Side-chain changes in a minibinder against a lipoyl-binding domain

The target is a bacterial lipoyl-binding domain-containing protein, or possibly one domain of it. The binder is a helical miniprotein of 75 residues.

Target sequence: MAVELVMPKLGLTMEEGSVVRWLKNEGDRIEKGEPILVVETEKVEYEVESPATGVVKQVIGQVEQVFPVGGVLAIIEEG

Starting binder sequence: LEMMIGSMERLRRAKRRFLRGGNPEGMLDLINFKKKAVARFYEDDPEHREIYARFYEEILRIEEEALREIARMRQ

Structure prediction before any mutation:
């Protein structure tokens, strides 16, 4: 089952963030709650955790690319 | 302060990458995002305001370079 990893809302006024670096690559296994990438907001860097256990099927967000809250950053194949 | 030092280093790298053949829309989005971040730090960390002001000036110079390259690409 494909699960979308999205740019999370990390603060009440946050509207967007940028990708700092990926901690996993396409094809890697990941556990729910395990850090998958670092994002930057206007105030903090934050390690975003995987929403699901499975395999990183696709990395969509490019390093230094800006995404709105809810923008899809990766696809995880659950299982 | 340290977060913004790192953030500026990443912006400088992104500019170099852009000048070698990057996406104009993505570069401008990043520049605007960094402007907002530095402005927020300027307001929230008054102890280091002079440093954030210099970062903002650097972002403006990076923006000028990017805009010149974008204009060149459109010719």
């Amino acid at each position: 089952m494909a699960v979308e990893l999205v740019m999370p809302k990390l603060g009440l006024t946050m509207e967007e963030g940028s990708v700092v670096r990926w901690l996993k690559n396409e094809g890697d296994r990941i556990e729910k709650g395990e850090p998958i990438l670092v994002v930057e907001t206007e105030k903090v860097e934050y390690e975003v955790e995987s929403p699901a256990t499975g395999v990183v099927k696709q990395v969509i967000g490019q390093v230094e690319q800006v995404f709105p809250v809810g923008g899809v950053l990766a696809i995880i194949e659950e299982g | 302060l340290e977060m913004m030092i790192g953030s500026m280093e990443r912006l400088r790298r992104a500019k170099r990458r852009f000048l070698r053949g990057g996406n104009p829309e993505g570069m401008l989005d990043l520049i605007n995002f960094k402007k907002k971040a530095v402005a927020r730090f300027y307001e929230d960390d008054p102890e280091h305001r002079e440093i954030y002001a210099r970062f903002y000036e650097e972002i403006l110079r990076i923006e000028e370079e990017a805009l010149r390259e974008i204009a060149r690409m459109r010719q």

The site spans strands and loops of the target, where glutamates E16, E40, E42, E45 and E64 lie among residues such as G17, S18, K43 and V66. Every structure and binding effect described here is computed, not measured. Each candidate is built on the best design so far, initially the starting binder.

1. Problem: How would binding shift if the binder took on M3D and D44A? Solution: It would likely weaken greatly. Binder M3, in helix 1, rests against target E40, K43 and V44, while binder D44, in helix 2, only grazes K43. The candidate has no reliable bound structure. Aspartate may be repelled by target E40, though neither change is tested alone, and both are dropped.

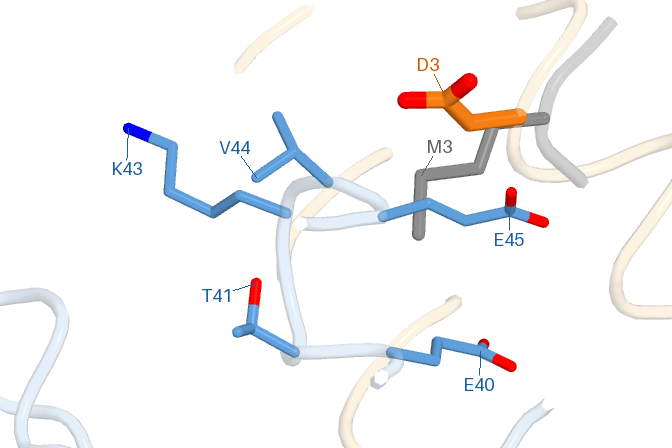
M3D is shown near target E40, K43 and V44, with the old side chain gray, the new one orange and target residues blue. Throughout, dashed lines are the polar contacts of just the one model drawn; a bond that most other predictions lack is treated as absent in the text.

2. Problem: Would K36R and F41Y, both in helix 2, hurt how the binder sticks? Solution: Yes, they are predicted to hurt. Binder R36 keeps the lysine's salt bridge to target E16 but loses its packing on E42. Binder Y41 still lies against target K43 and adds a hydrogen bond to its backbone, while binder M3 slips off target E40 and K43. The lost packing may outweigh the new bond, and neither change stays.

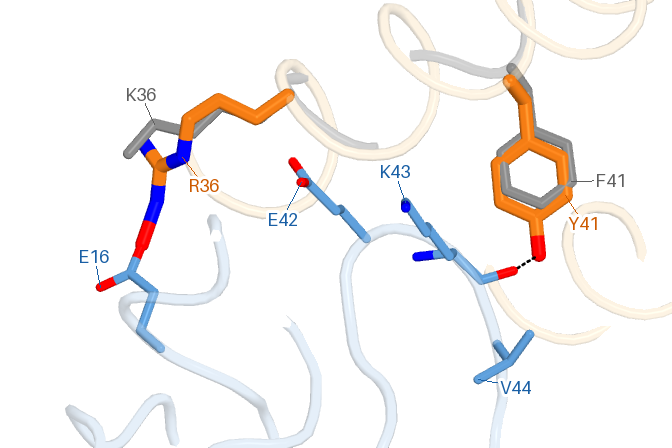
K36R and F41Y are shown with target E16, E42 and K43.

3. Problem: How does the A14G, K34M candidate compare with the best design so far? Solution: It is predicted to bind far more weakly and is set aside. Binder A14, in helix 1, touches target E64, and binder K34, in helix 2, forms salt bridges with target E40 and E64. No dependable complex emerges afterward. Methionine cannot pair with those charges and glycine tends to loosen helices, so either could contribute.

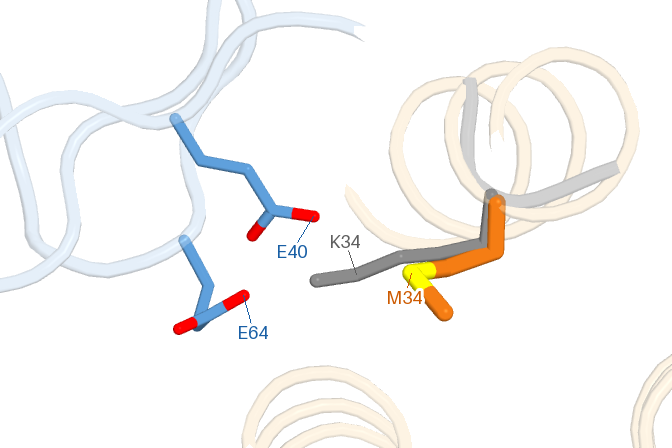
K34M is overlaid on the earlier design's pose beside target E40 and E64.

4. Problem: Is it true, as a colleague thinks, that R40V with F41Y binds more poorly? Solution: Yes, modelled binding is weaker, so the pair is not kept. Binder V40, in helix 2, touches target E42 and K43 but lacks the arginine's salt bridge to E42. Binder Y41 again bonds to the target's K43 backbone, while binder M3 and K36 lose packing on target E40 and E42, respectively. Removing a positive charge near target K43 apparently fails to compensate.

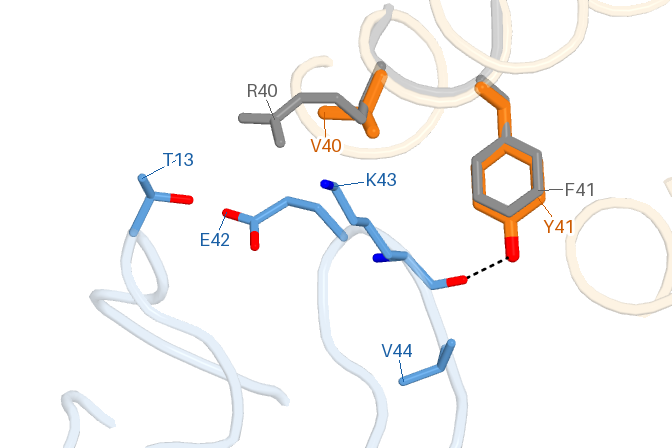
R40V and F41Y appear beside target E42, K43 and V44.

5. Problem: What would F33Y and R40K do to binding? Solution: It would probably weaken sharply. Binder F33, in helix 2, lies across target E16, G17, S18, E40, T41 and V66, and binder R40 pairs with target E42. The candidate cannot be placed with confidence and is discarded. Lysine keeps the charge, so a poorly accommodated tyrosine hydroxyl is a plausible but unproven cause.

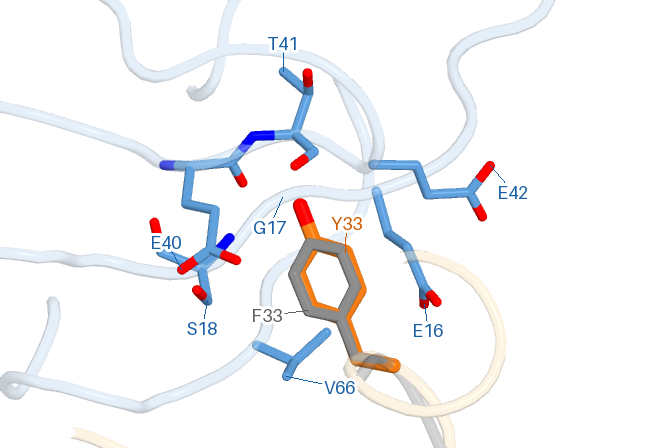
F33Y is superimposed on the earlier design's pose near target G17, S18, T41 and V66.

6. Problem: Would F33L and D44Y harm the binder's hold? Solution: Yes, severe harm is predicted, and neither is retained. Binder F33's broad contact and binder D44's glancing touch on target K43 give way to an uncertain arrangement. Leucine is hydrophobic but may not cover the target's G17 and S18 as a flat ring does. The bulky new tyrosine could also matter.

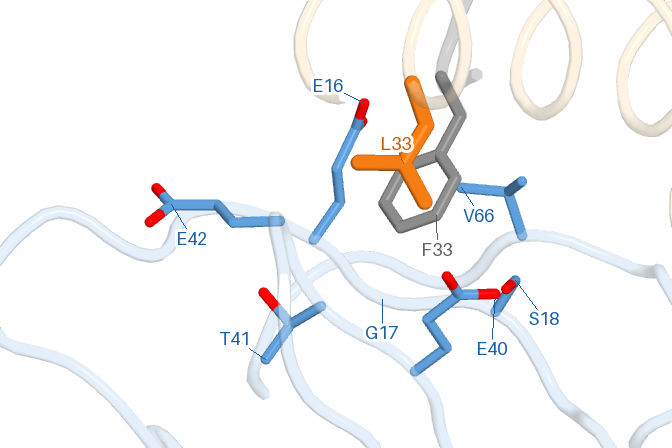
F33L is shown among target G17, S18, T41 and V66.

7. Problem: How does a binder with F33Q and F41R measure up to the best design so far? Solution: Its computed binding is much weaker, and it is passed over. The rings that meet the target around G17 and at K43 are both gone, and no trustworthy pose remains. Polar glutamine may be a poor substitute for ring packing, and arginine may repel target K43.

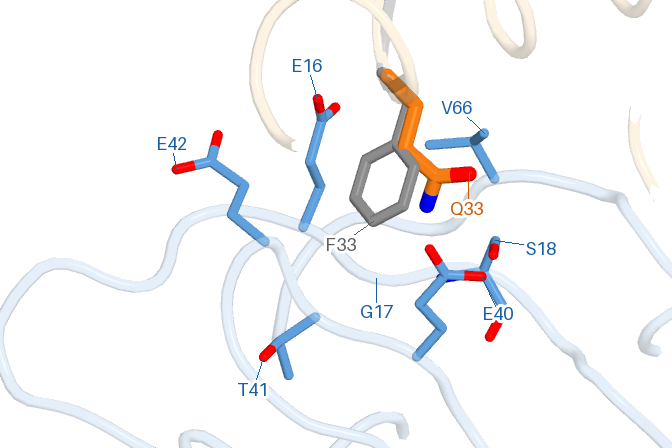
F33Q is laid onto the earlier design's pose near target G17, S18, E40 and V66.

8. Problem: A colleague expects L30F with F33Q to bind more poorly; does that hold? Solution: Yes, the predicted loss is large, and both are dropped. Beforehand, binder L30 in helix 2 leans on target E64, a turn away from binder F33. The new contacts cannot be read reliably, but a ring at binder position 30 apparently does not replace the one removed from 33.

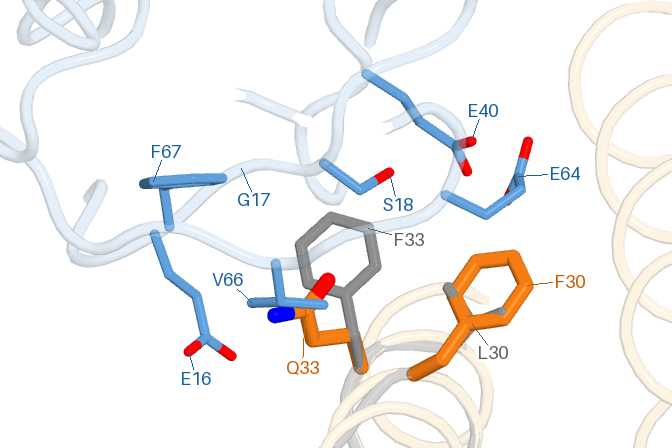
F33Q and L30F are overlaid on the earlier design's pose with target S18, E64 and V66.

9. Problem: How would binding respond to L30I and K36N? Solution: It would likely fall steeply, so neither is adopted. Binder L30 touches target E64, and binder K36 pairs with target E16 and rests on E42, whereas the candidate has no convincing placement. Asparagine lacks lysine's reach and charge, and isoleucine's branching suits a helix less well than leucine's. Either may be responsible.

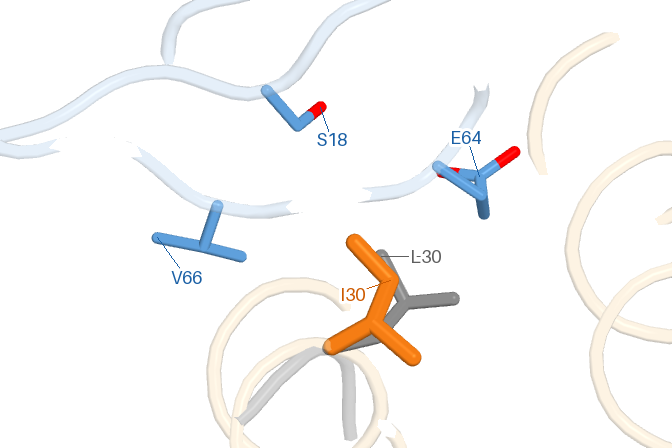
L30I appears with target S18, E64 and V66.

10. Problem: Would M3E and R40V impair binding? Solution: Yes, heavily, according to the prediction, and the starting binder stays. The changes put an acid where binder M3 meets target E40, K43 and V44, and remove the charge that pairs binder R40 with target E42. No firm pose results. A more negative binder plausibly suits this acidic site less well.

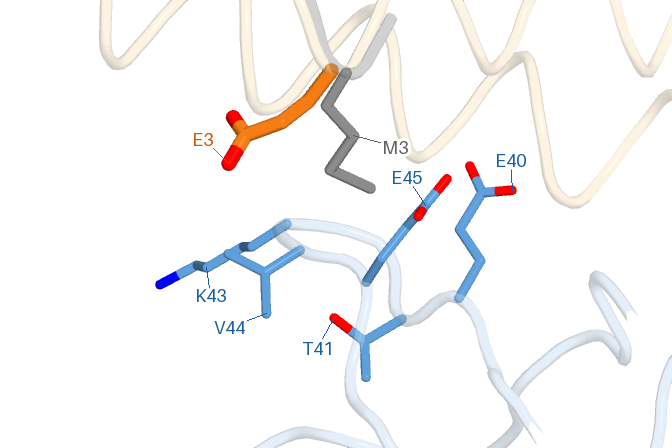
M3E is shown beside target E40, K43, V44 and E45.

11. Problem: How does the G6R, R74L candidate bind relative to the best design so far? Solution: It is predicted to bind more tightly. Binder G6, in helix 1, has no lasting target contact, whereas R6 reaches target E45 and forms a salt bridge. Binder position 74, in helix 3, makes no steady contact before or after. The new charge pair is the likelier explanation, though it is not tested alone. Both changes are carried forward.

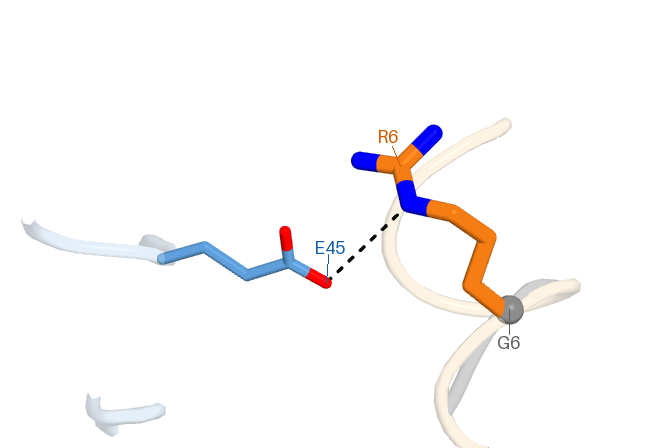
G6R is shown with target E45.

12. Problem: Is a colleague justified in expecting poorer binding from R10H and F41A? Solution: Yes, computed binding is far weaker, and neither is kept. Binder R10, in helix 1, lies against target V20 and E64 and pairs with the glutamates around it, including E40 and E45. Binder F41 touches target K43. The new pose is uncertain, but short, mostly neutral histidine probably cannot sustain those salt bridges, and alanine offers little packing.

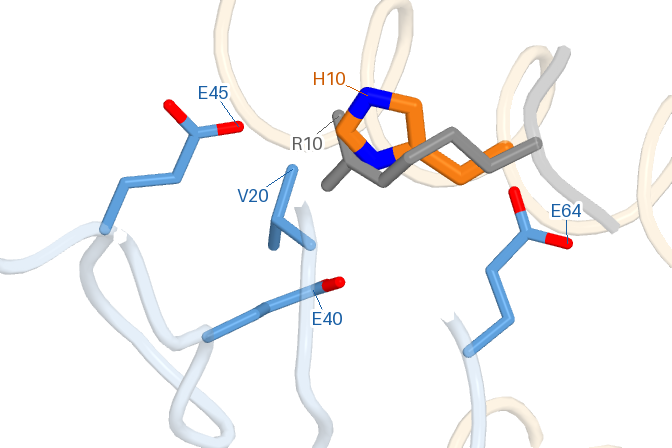
R10H appears among target V20, E40, E45 and E64.

13. Problem: Which way would binding move with F41I and D44I? Solution: It would probably weaken a great deal, so the pair is discarded. Binder F41 rests on target K43 and binder D44 brushes it, but neither isoleucine stays in touch with the target. Binder M3 also leaves target E40. These modest losses do not fully explain so large a drop.

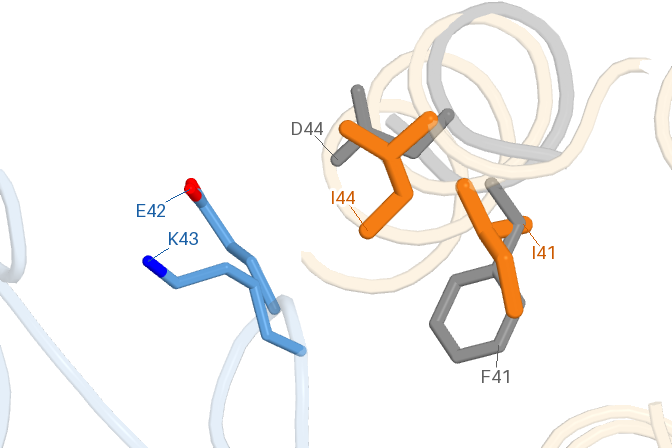
F41I and D44I are shown near target E42 and K43.

14. Problem: Would F33M and F41M loosen the binder's grip? Solution: Yes, markedly in the model, and neither goes forward. Binder M33 retains the ring's contacts with target G17, S18, T41 and V66 but misses E16 and E40, and binder M41 loses target K43. Binder R10 lets go of target E64, and binder M3 of target E40. New salt bridges from binder R17 to target E64 and binder D44 to target K43 seem unable to offset the thinner packing.

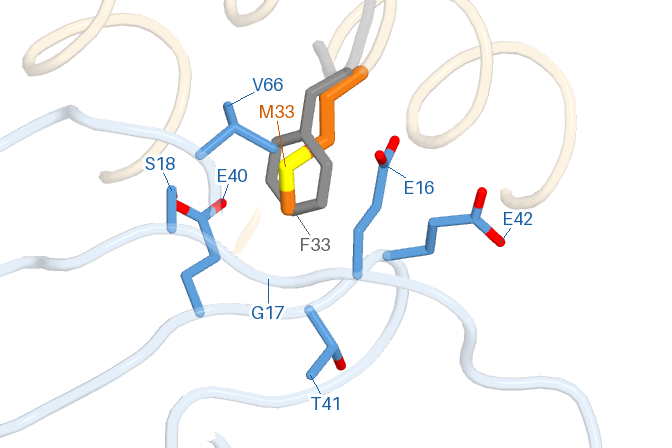
F33M is shown with target E16, G17, S18, E40, T41 and V66.

15. Problem: How does the G26M, A37K candidate stand against the best design so far? Solution: It is expected to bind more strongly. In helix 2, binder M26 settles against target Q62 and Q65, where glycine has no steady contact. Binder K37 keeps the alanine's contact with target E42, adds packing and a salt bridge with E40, and hydrogen-bonds to the T41 backbone. These gains appear to outweigh binder M3 leaving target E40 and binder F41 leaving target K43. Both changes are kept, their separate shares unknown.

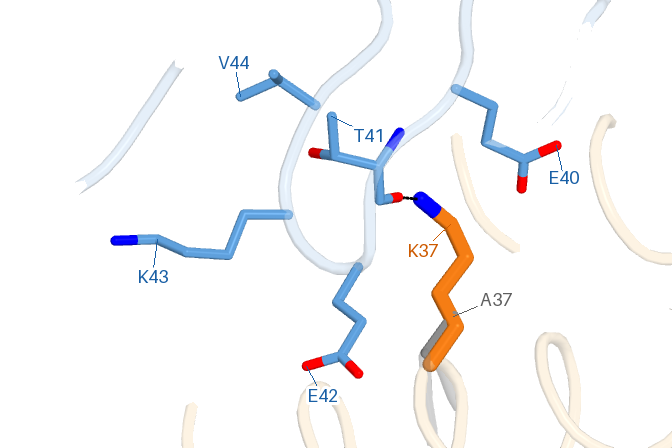
A37K appears beside target E40, T41 and E42.

16. Problem: A colleague suspects that S7H with K34R binds more poorly; is that so? Solution: Yes, predicted binding is far weaker, and both are rejected. Binder S7, in helix 1, hydrogen-bonds to target E40, with which binder K34 forms a salt bridge. The candidate yields no credible complex. Since arginine preserves the charge, crowding around target E40 by either larger side chain is a possible cause.

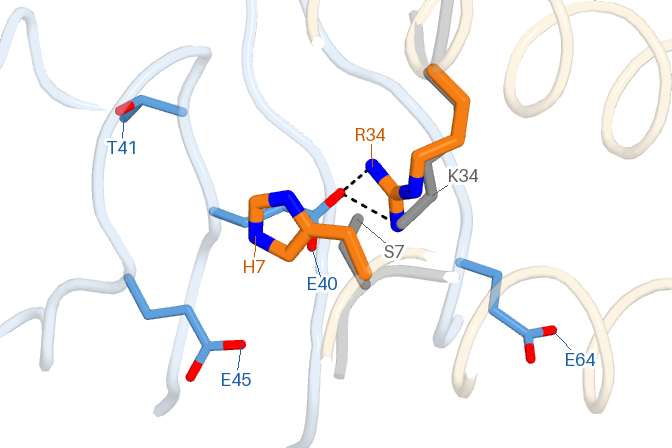
S7H and K34R are shown with target E40, T41, E45 and E64.

The best design overall is candidate 15, which carries G6R, G26M, A37K and R74L. It is predicted to bind far better than the starting binder, with a confidently modelled interface.

Final binder sequence: LEMMIRSMERLRRAKRRFLRGGNPEMMLDLINFKKKKVARFYEDDPEHREIYARFYEEILRIEEEALREIARMLQ

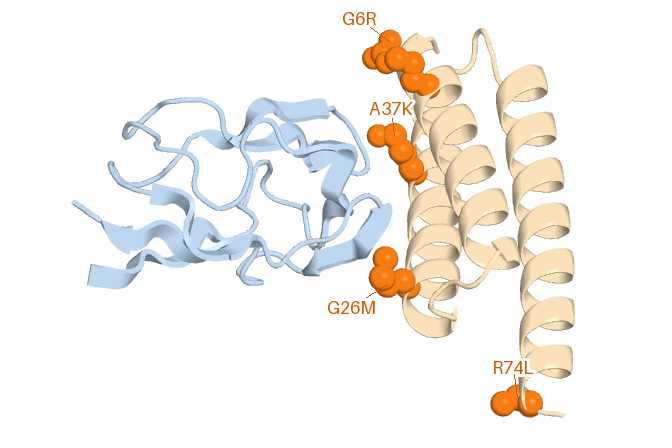
The whole final complex shows the target in pale blue and the binder in pale orange, with side chains that differ from the start as orange spheres.

The predictions favor long, positive side chains on helices 1 and 2 facing the target's glutamates. Binder R6 and R10 meet target E45, binder R10, K34 and K37 meet target E40, binder K36 meets target E16, and binder R40 meets target E42. They also favor phenylalanine at binder position 33, over target G17 and S18: every candidate with tyrosine, leucine, glutamine or methionine there fares far worse, although each carries a second change. Around this core, binder M3, A14, M26 and L30 supply nonpolar packing, and small S7 supplies a hydrogen bond. Binder F41 is best left alone, though its contact is absent from the final model and its role is unclear.

With the caution that all changes come in pairs, the predictions argue against acids at binder position 3, shorter uncharged replacements for the salt-bridging residues, extra bulk at binder positions 7 and 34, and any of the tested substitutes for F33.